Student: What surface of the target does this antibody Fv cover?

Tutor: A mostly helical face of a sequence from Pantoea glycogen/starch/alpha-glucan phosphorylase, where hydrophobic side chains lie among charged ones and histidines. All structures and binding effects here come from computation, not measurement.

Student: Here is the target: MKYDNDNEIRALVGAVVSDLIKAGEPVHFHDITDALFRLSEETRDSRLKSLCQEAIAFFTRKMH

And the starting binder: VH: QVQLVQSGAEVKKPGASVKVSCKASGYTFTSFPTHWVRQAPGQGLEWMGYIDPKRGYIKYNEKFKGKATMTSDTSASTAYMELSSLRSDDTAVYYCARADYSSLLSFAYWGQGTTVTVSS VL: DIVMTQSPSTLSASVGDRVTITCKASQSVLELVAWYQQKPGKAPKLLISDADRLQSGVPSRFSGSGSGTEFTLTISSLQPDDFATYFCQQVANFPFTFGQGTKLEIK

Here is the predicted structure of the unmutated complex.
Amino acid sequence: MKYDNDNEIRALVGAVVSDLIKAGEPVHFHDITDALFRLSEETRDSRLKSLCQEAIAFFTRKMH
Amino acid sequence: QVQLVQSGAEVKKPGASVKVSCKASGYTFTSFPTHWVRQAPGQGLEWMGYIDPKRGYIKYNEKFKGKATMTSDTSASTAYMELSSLRSDDTAVYYCARADYSSLLSFAYWGQGTTVTVSS
Amino acid sequence: DIVMTQSPSTLSASVGDRVTITCKASQSVLELVAWYQQKPGKAPKLLISDADRLQSGVPSRFSGSGSGTEFTLTISSLQPDDFATYFCQQVANFPFTFGQGTKLEIK
Repeated sequence: MKYDNDNEIRALVGAVVSDLIKAGEPVHFHDITDALFRLSEETRDSRLKSLCQEAIAFFTRKMH
Repeated sequence: QVQLVQSGAEVKKPGASVKVSCKASGYTFTSFPTHWVRQAPGQGLEWMGYIDPKRGYIKYNEKFKGKATMTSDTSASTAYMELSSLRSDDTAVYYCARADYSSLLSFAYWGQGTTVTVSS
Repeated sequence: DIVMTQSPSTLSASVGDRVTITCKASQSVLELVAWYQQKPGKAPKLLISDADRLQSGVPSRFSGSGSGTEFTLTISSLQPDDFATYFCQQVANFPFTFGQGTKLEIK
């Protein structure tokens, strides 16, 4: 059921955005998806990898 | 109008290298990564990777690591892809491409393609 | 790598036909699939993003559907301009991968 993931997705996107803001450069939409892709590749945690992909899909659908 | 204009066709010998350019106009070059896609004659499409000119980040498809080198010149709004140690199976059309805000990850804009022919 | 398998490889049809092209992913790609049309000597043209989102300027006879591992592109009433090669692409995981293509030919 996808409802269980909504809060986790929002928290993950928020954490990613917060990290990008700390870098001081303007944050564009592709920066967020790129960061999620990188995290998905770096982690050995299959649940986090899946959550990153769901966050990417959620972000692209909701922003458009 | 977003445009991606690529350099002209190239004919090369095996062992040579080639550098394909992709000049962007109609948008802020640093706001979008430039992707590269190849298509061998009569074949399908293969994603090669992208370069983010803002952050200097490059993601290669592992298949093309060591073959392709992606760079950019922000002052010229131009992305480049260099292919080294050319072989006959590098013969293909090479495209640059960009997503847009409405598709984010899908390529709404494409260059016209650069044909690279590798023959003895 | 996620393999995208298109079927059929070649499809013969007549003007006015309803045609369906399918694309199957080797693992779930959620709805992160795009469809492209390509004519000989030209760059691909984006038709559909996010499985079902019609790109601006694309005729409404084109539609997309699917989620997870199975996706379809449908042309409700085939026009002469639609004879081309069609590719699906997943953008859920690196490397982004395309299907092998479906050549839509006039019967």

Numbering runs sequentially along each chain. Binder residues carry VH or VL, and unmarked residues are the target's. What comes of the opening round, L to R at position 30 and F to L at position 96 of VL?

Tutor: It is predicted to weaken binding greatly. VL L30 rests against Q53, E54 and A57, and VL F96 against F37. The variant cannot be placed reliably on the target, and the two effects cannot be separated.

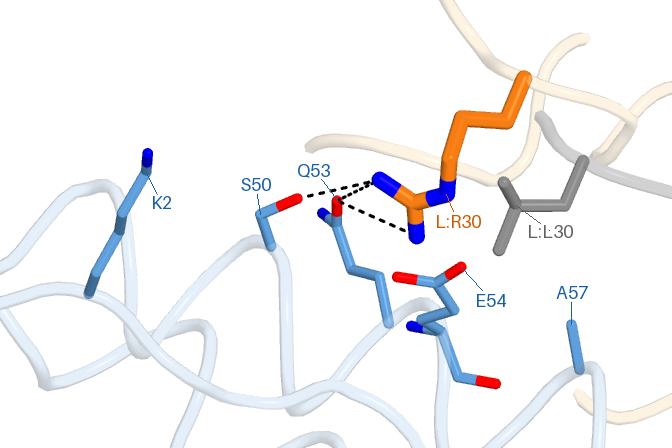
L to R at VL position 30 near Q53, E54 and A57, with the old side chain gray, the new one orange and target residues blue. Only one of the repeated predictions is pictured each time, with dashes for its possible hydrogen bonds; the text follows the consensus of the predictions, so the two can differ.

Student: And S to V at position 103 of VH?

Tutor: That is expected to give a weaker binder. This CDR-H3 serine has no lasting contact, and valine only grazes H64, so the contacts leave the loss unexplained.

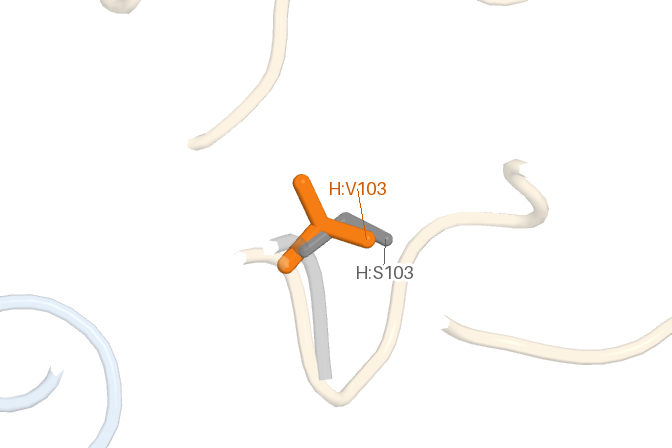
S to V at VH position 103, with no target residue near enough to draw.

Student: What about Y to W at position 101 of VH?

Tutor: It is predicted to be harmless, with no gain. Either ring lies against F29, so the larger one apparently adds little. The starting sequence remains the working design.

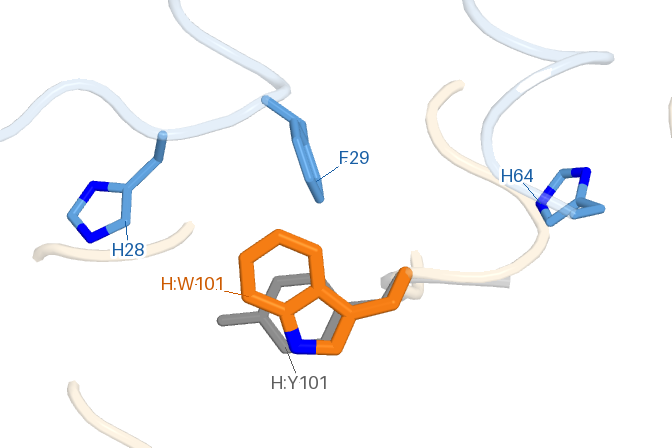
Y to W at VH position 101, near H28, F29 and H64.

Student: How does L to K at position 32 of VL fare?

Tutor: It is predicted to be very harmful. This CDR-L1 leucine sits against A57, and the lysine variant has no dependable pose. A charge probably suits that small nonpolar spot poorly.

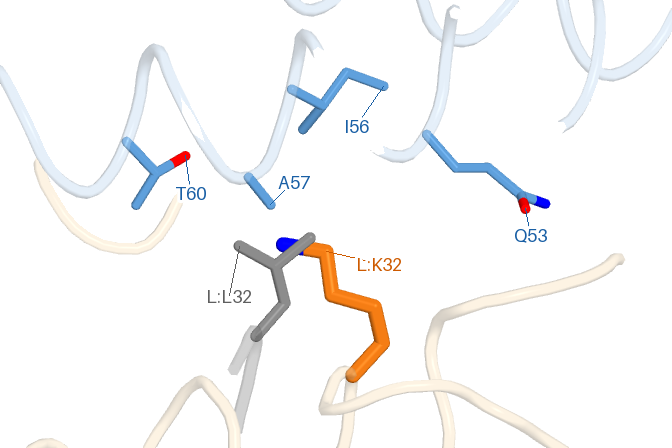
L to K at VL position 32, near Q53, I56, A57 and T60.

Student: Suppose VL takes D to K at position 50 and D to Y at position 52.

Tutor: Expect a much weaker binder. In CDR-L2, VL D50 makes a backbone hydrogen bond with R61, and VL D52 a salt bridge. The variant's placement is uncertain, but losing both acids and adding a lysine near an arginine plausibly spoils the charge match.

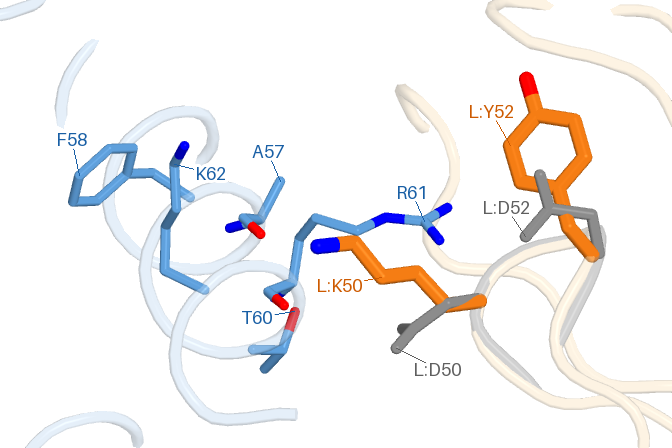
D to K at VL position 50 and D to Y at VL position 52, laid onto the earlier pose near T60, R61 and K62.

Student: What of S to I at position 31, K to M at position 59 and S to N at position 102, all in VH?

Tutor: Together they are predicted to weaken binding. VH I31 keeps the serine's contacts with H28 and H30, and VH N102 gains packing and a backbone hydrogen bond with H64. Neutral VH M59 loses the salt bridge to E41, a possible cause that this round does not isolate.

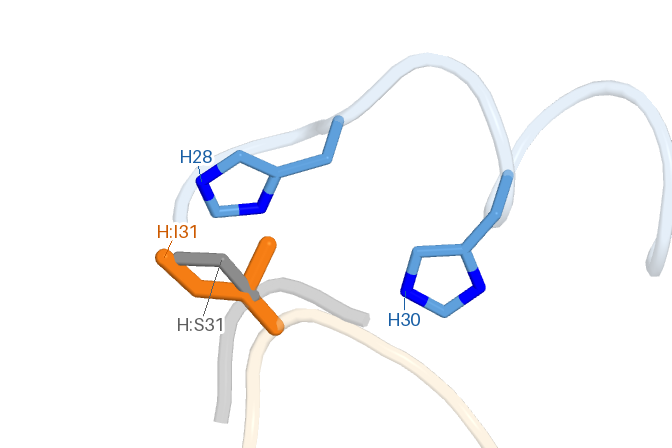
S to I at VH position 31, near H28 and H30.

Student: And F to V at position 94 of VL?

Tutor: Predicted binding weakens sharply. The CDR-L3 phenylalanine leans on F37 and E41, and no trustworthy pose emerges with valine, which may be too short to reach them.

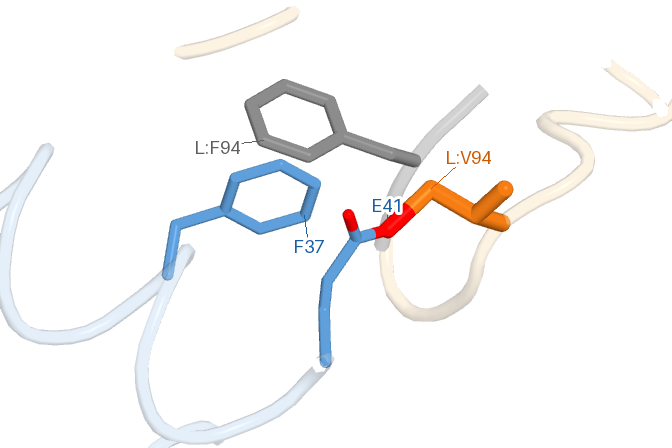
F to V at VL position 94, near F37 and E41.

Student: In VH, how about S to R at position 31, F to I at position 32 and Y to T at position 101?

Tutor: The set is predicted to leave binding about the same, and is not kept. VH R31 retains the H28 and H30 contacts, and either residue at VH position 32 only brushes H30. VH T101 gives up F29 for a faint touch on M63, suggesting that a ring there is dispensable.

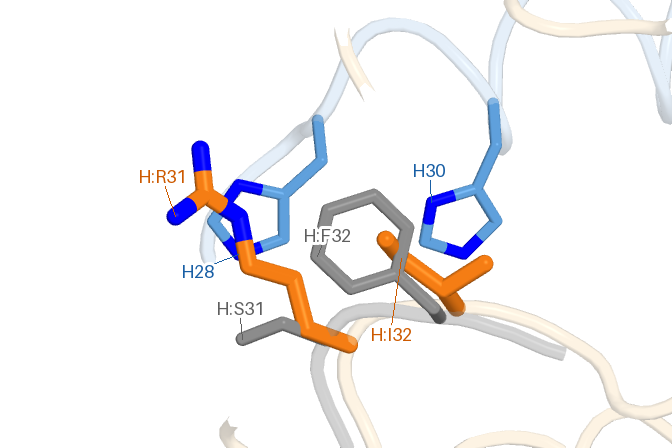
S to R at VH position 31 and F to I at VH position 32, near H28 and H30.

Student: What does L to E at position 30 of VL do?

Tutor: This replacement is predicted to be very harmful. The leucine's fit against Q53, E54 and A57 gives way to an unresolved pose. Repulsion from E54 could contribute, but the earlier pair containing arginine also fares badly, so a preference for nonpolar packing would fit both.

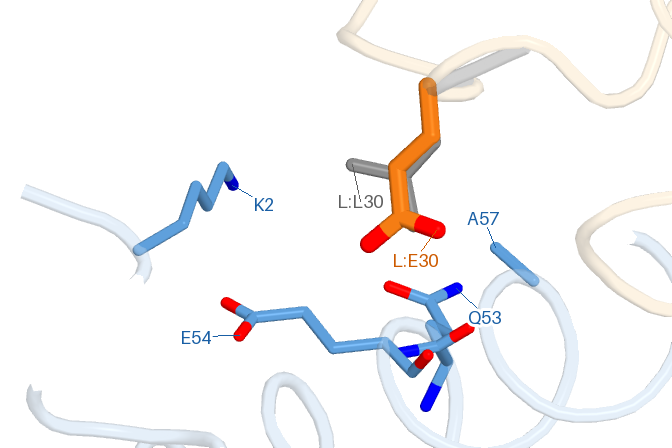
L to E at VL position 30, laid onto the earlier pose near Q53, E54 and A57.

Student: And F to M at position 32 of VH, with F to E at position 96 of VL?

Tutor: A far weaker binder is expected, with no reliable placement. VH F32 hardly meets H30, whereas VL F96 lies on F37. An acid against that ring is the likelier culprit, though neither replacement appears alone.

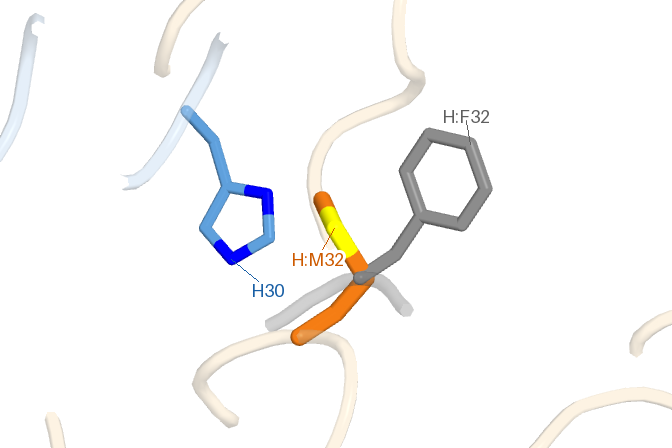
F to M at VH position 32, near H30.

Student: What about Y to M at position 57 and L to I at position 105 of VH?

Tutor: They are predicted to weaken binding severely. VH Y57 lies along R38, and VH L105 against F37 and T60. Losing the ring or moving the side chain's branch could disturb the fit, but without a credible pose the cause stays open.

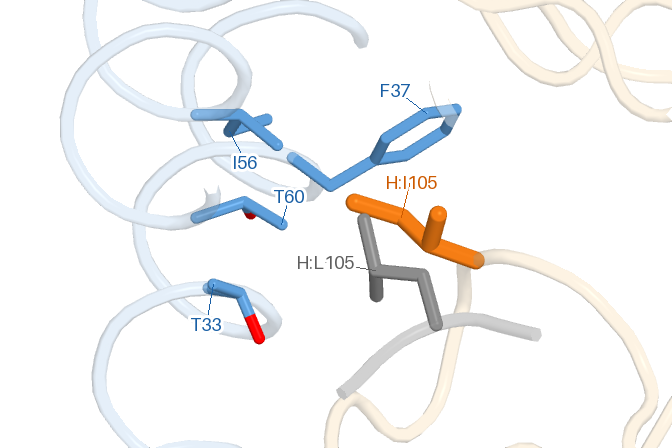
L to I at VH position 105, near T33, F37, I56 and T60.

Student: Take K to R at position 54 of VH, with E to D at position 31 and N to Q at position 93 of VL.

Tutor: This is predicted to strengthen binding, and becomes the working design. VH R54 keeps the lysine's bonds to D31, H28 and the P26 backbone, while its broader charged group adds a salt bridge to E25 and it packs against H28. VL D31 pairs with R61, which the glutamate only skims. VL Q93 stays marginal near F37 and Q53. Elsewhere, VH S102 gains a backbone hydrogen bond to H64 and VH S31 loses its H28 packing. The new salt bridges may share the credit.

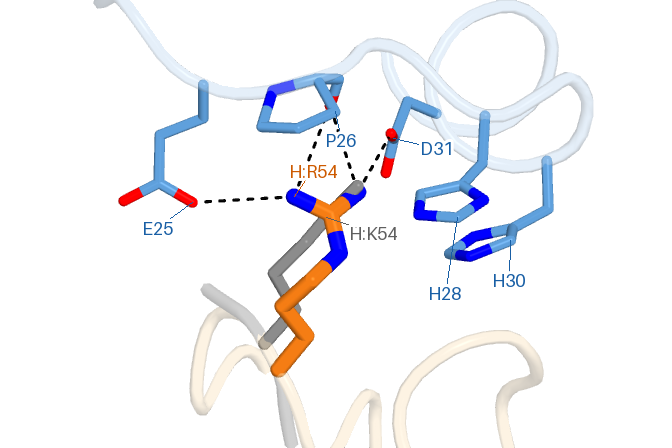
K to R at VH position 54, near E25, P26, H28 and D31.

Student: Then P to I at position 33, S to T at position 102 and L to D at position 104 of VH?

Tutor: The combination is predicted to be harmful. VH I33 still meets H30, but VH T102 loses the H64 bond. VH L104 nestles among F29, F59, T60 and M63, while aspartate rests only on H64; vacating that largely hydrophobic patch is probably costly. CDR-H2 also loses contacts with P26, D34 and R38.

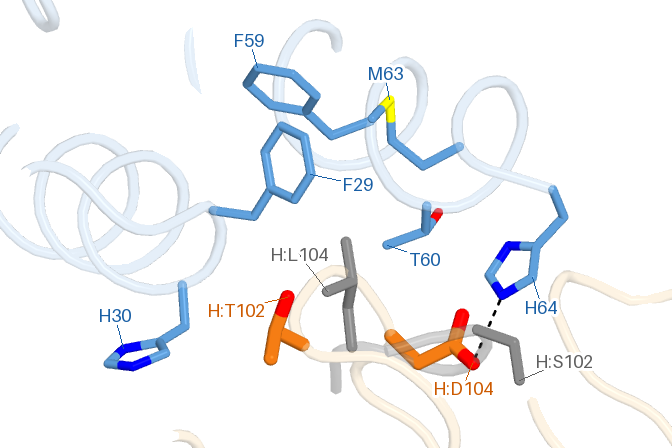
L to D at VH position 104 and S to T at VH position 102, near F29, F59, T60, M63 and H64.

Student: How do R to N at position 53 and A to I at position 92 of VL fare?

Tutor: They are expected to make a stronger binder, and both join the working design. VL N53 preserves the arginine's hydrogen bond and packing with H64. The bulkier VL I92 settles against Q53, which alanine scarcely reaches, and VL Q93 now hydrogen-bonds to Q53 too. That may outweigh the lost contacts of VH S102 with H64 and VL L32 with I56.

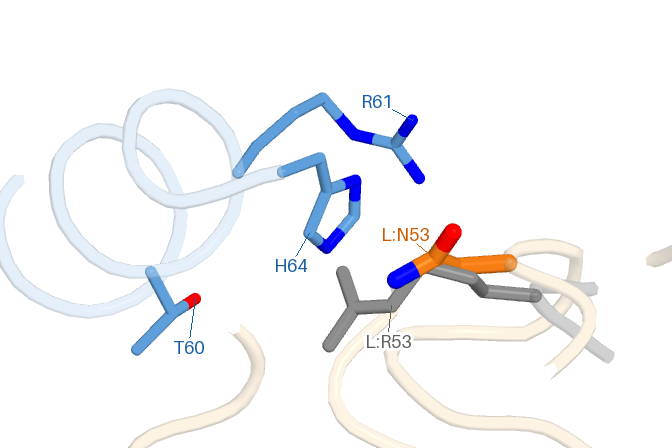
R to N at VL position 53, near T60, R61 and H64.

Student: And Y to K at position 57 of VH, with V to I at position 91 of VL?

Tutor: Weaker binding is predicted. VH K57 gains a salt bridge to D34, but trades the tyrosine's packing on R38 for a like charge beside it, perhaps a net loss despite a new hydrogen bond from VH Y50 to R38. VL position 91 only grazes F37 either way.

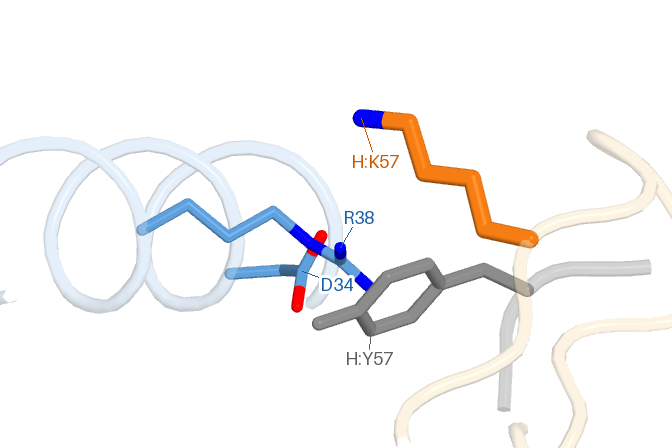
Y to K at VH position 57, near D34 and R38.

Student: What of S to W at position 31 and Y to D at position 50 of VH, plus D to G at position 31 of VL?

Tutor: This round is predicted to be very harmful. VH W31 adds contacts with H28 and VH S102 bonds to H64 again. However, VH D50 loses the tyrosine's hydrogen bond and packing with D34, VL G31 loses the R61 salt bridge, and VH L104 slips off F29. Those losses presumably dominate.

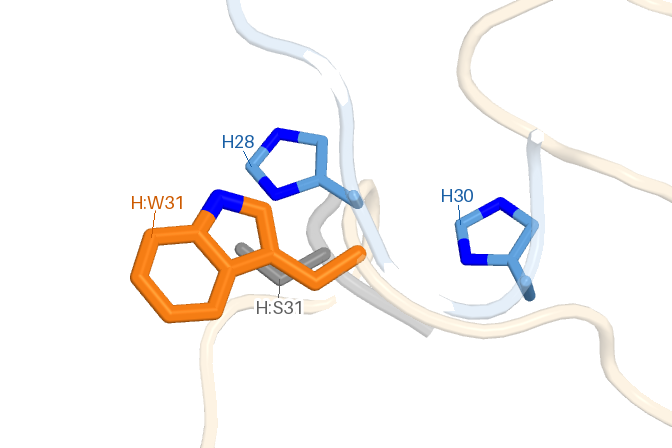
S to W at VH position 31, near H28 and H30.

Student: And L to Y at position 32 with D to T at position 50 of VL?

Tutor: The result is expected to be a much weaker binder. VL L32 sits on A57, and VL D50 engages R61 and H64. The new pose is uncertain; crowding by tyrosine and loss of the acid are both plausible causes.

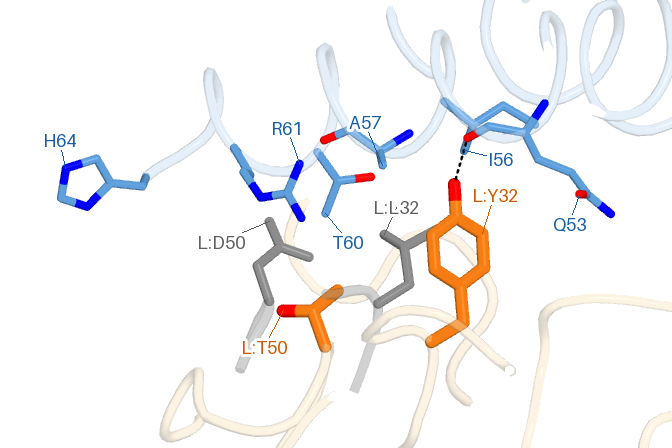
L to Y at VL position 32 and D to T at VL position 50, near A57, R61 and H64.

Student: What about F to R at position 94 of VL?

Tutor: It is predicted to be helpful, and is kept. Arginine still lies against F37 and adds salt bridges to D34 and E41. Given the valine result, this position seems to reward reach, and positive charge besides. Meanwhile VL L32 regains I56 and VL L30 loses Q53.

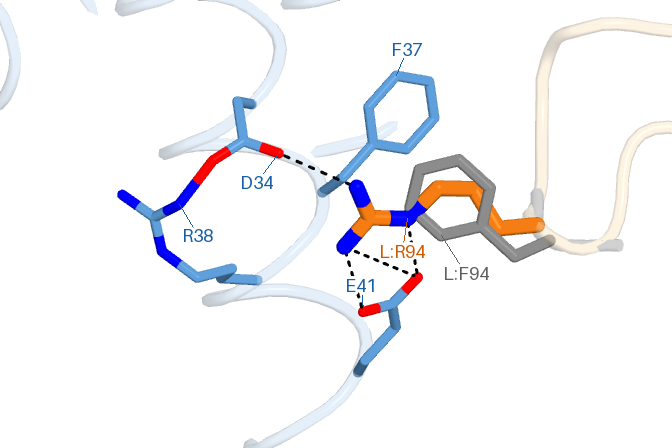
F to R at VL position 94, near D34, F37, R38 and E41.

Student: Which design is best overall?

Tutor: This working design, carrying VH R54 and VL D31, VL N53, VL I92, VL Q93 and VL R94. It is predicted to bind far more strongly than the start, with a confidently modelled interface: VH: QVQLVQSGAEVKKPGASVKVSCKASGYTFTSFPTHWVRQAPGQGLEWMGYIDPRRGYIKYNEKFKGKATMTSDTSASTAYMELSSLRSDDTAVYYCARADYSSLLSFAYWGQGTTVTVSS VL: DIVMTQSPSTLSASVGDRVTITCKASQSVLDLVAWYQQKPGKAPKLLISDADNLQSGVPSRFSGSGSGTEFTLTISSLQPDDFATYFCQQVIQRPFTFGQGTKLEIK

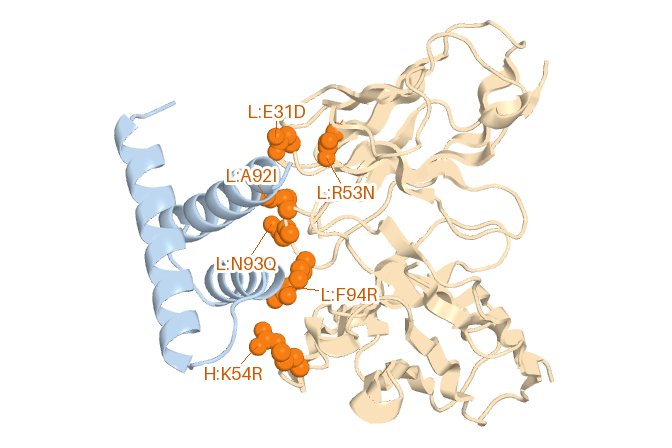
The final complex, with the target pale blue, the binder pale orange and side chains that differ from the start as orange spheres.

Student: So what does this target want from a binder?

Tutor: The predictions favor hydrophobic packing bordered by matched charges. The packing comes from VH L104 in the patch around F29 and F59, VH L105 and VL F96 on F37, VL L30 and VL L32 around A57, and VL I92 on Q53. Long basic side chains suit the target's acids: VH R54 and VH R55 at E25 and D31, VL R94 at D34 and E41, and VH K59 at E41. Aspartates at VL positions 31, 50 and 52 suit R61, and tyrosines at VH positions 50 and 57 suit D34 and R38. VH position 101 looks tolerant.

The predictions disfavor charge at VL positions 30 and 32, and valine at VL position 94 or VH position 103. Less certainly, since the evidence comes from combined replacements, they argue against acids at VH position 104 or VL position 96, and against removing the aspartates around R61.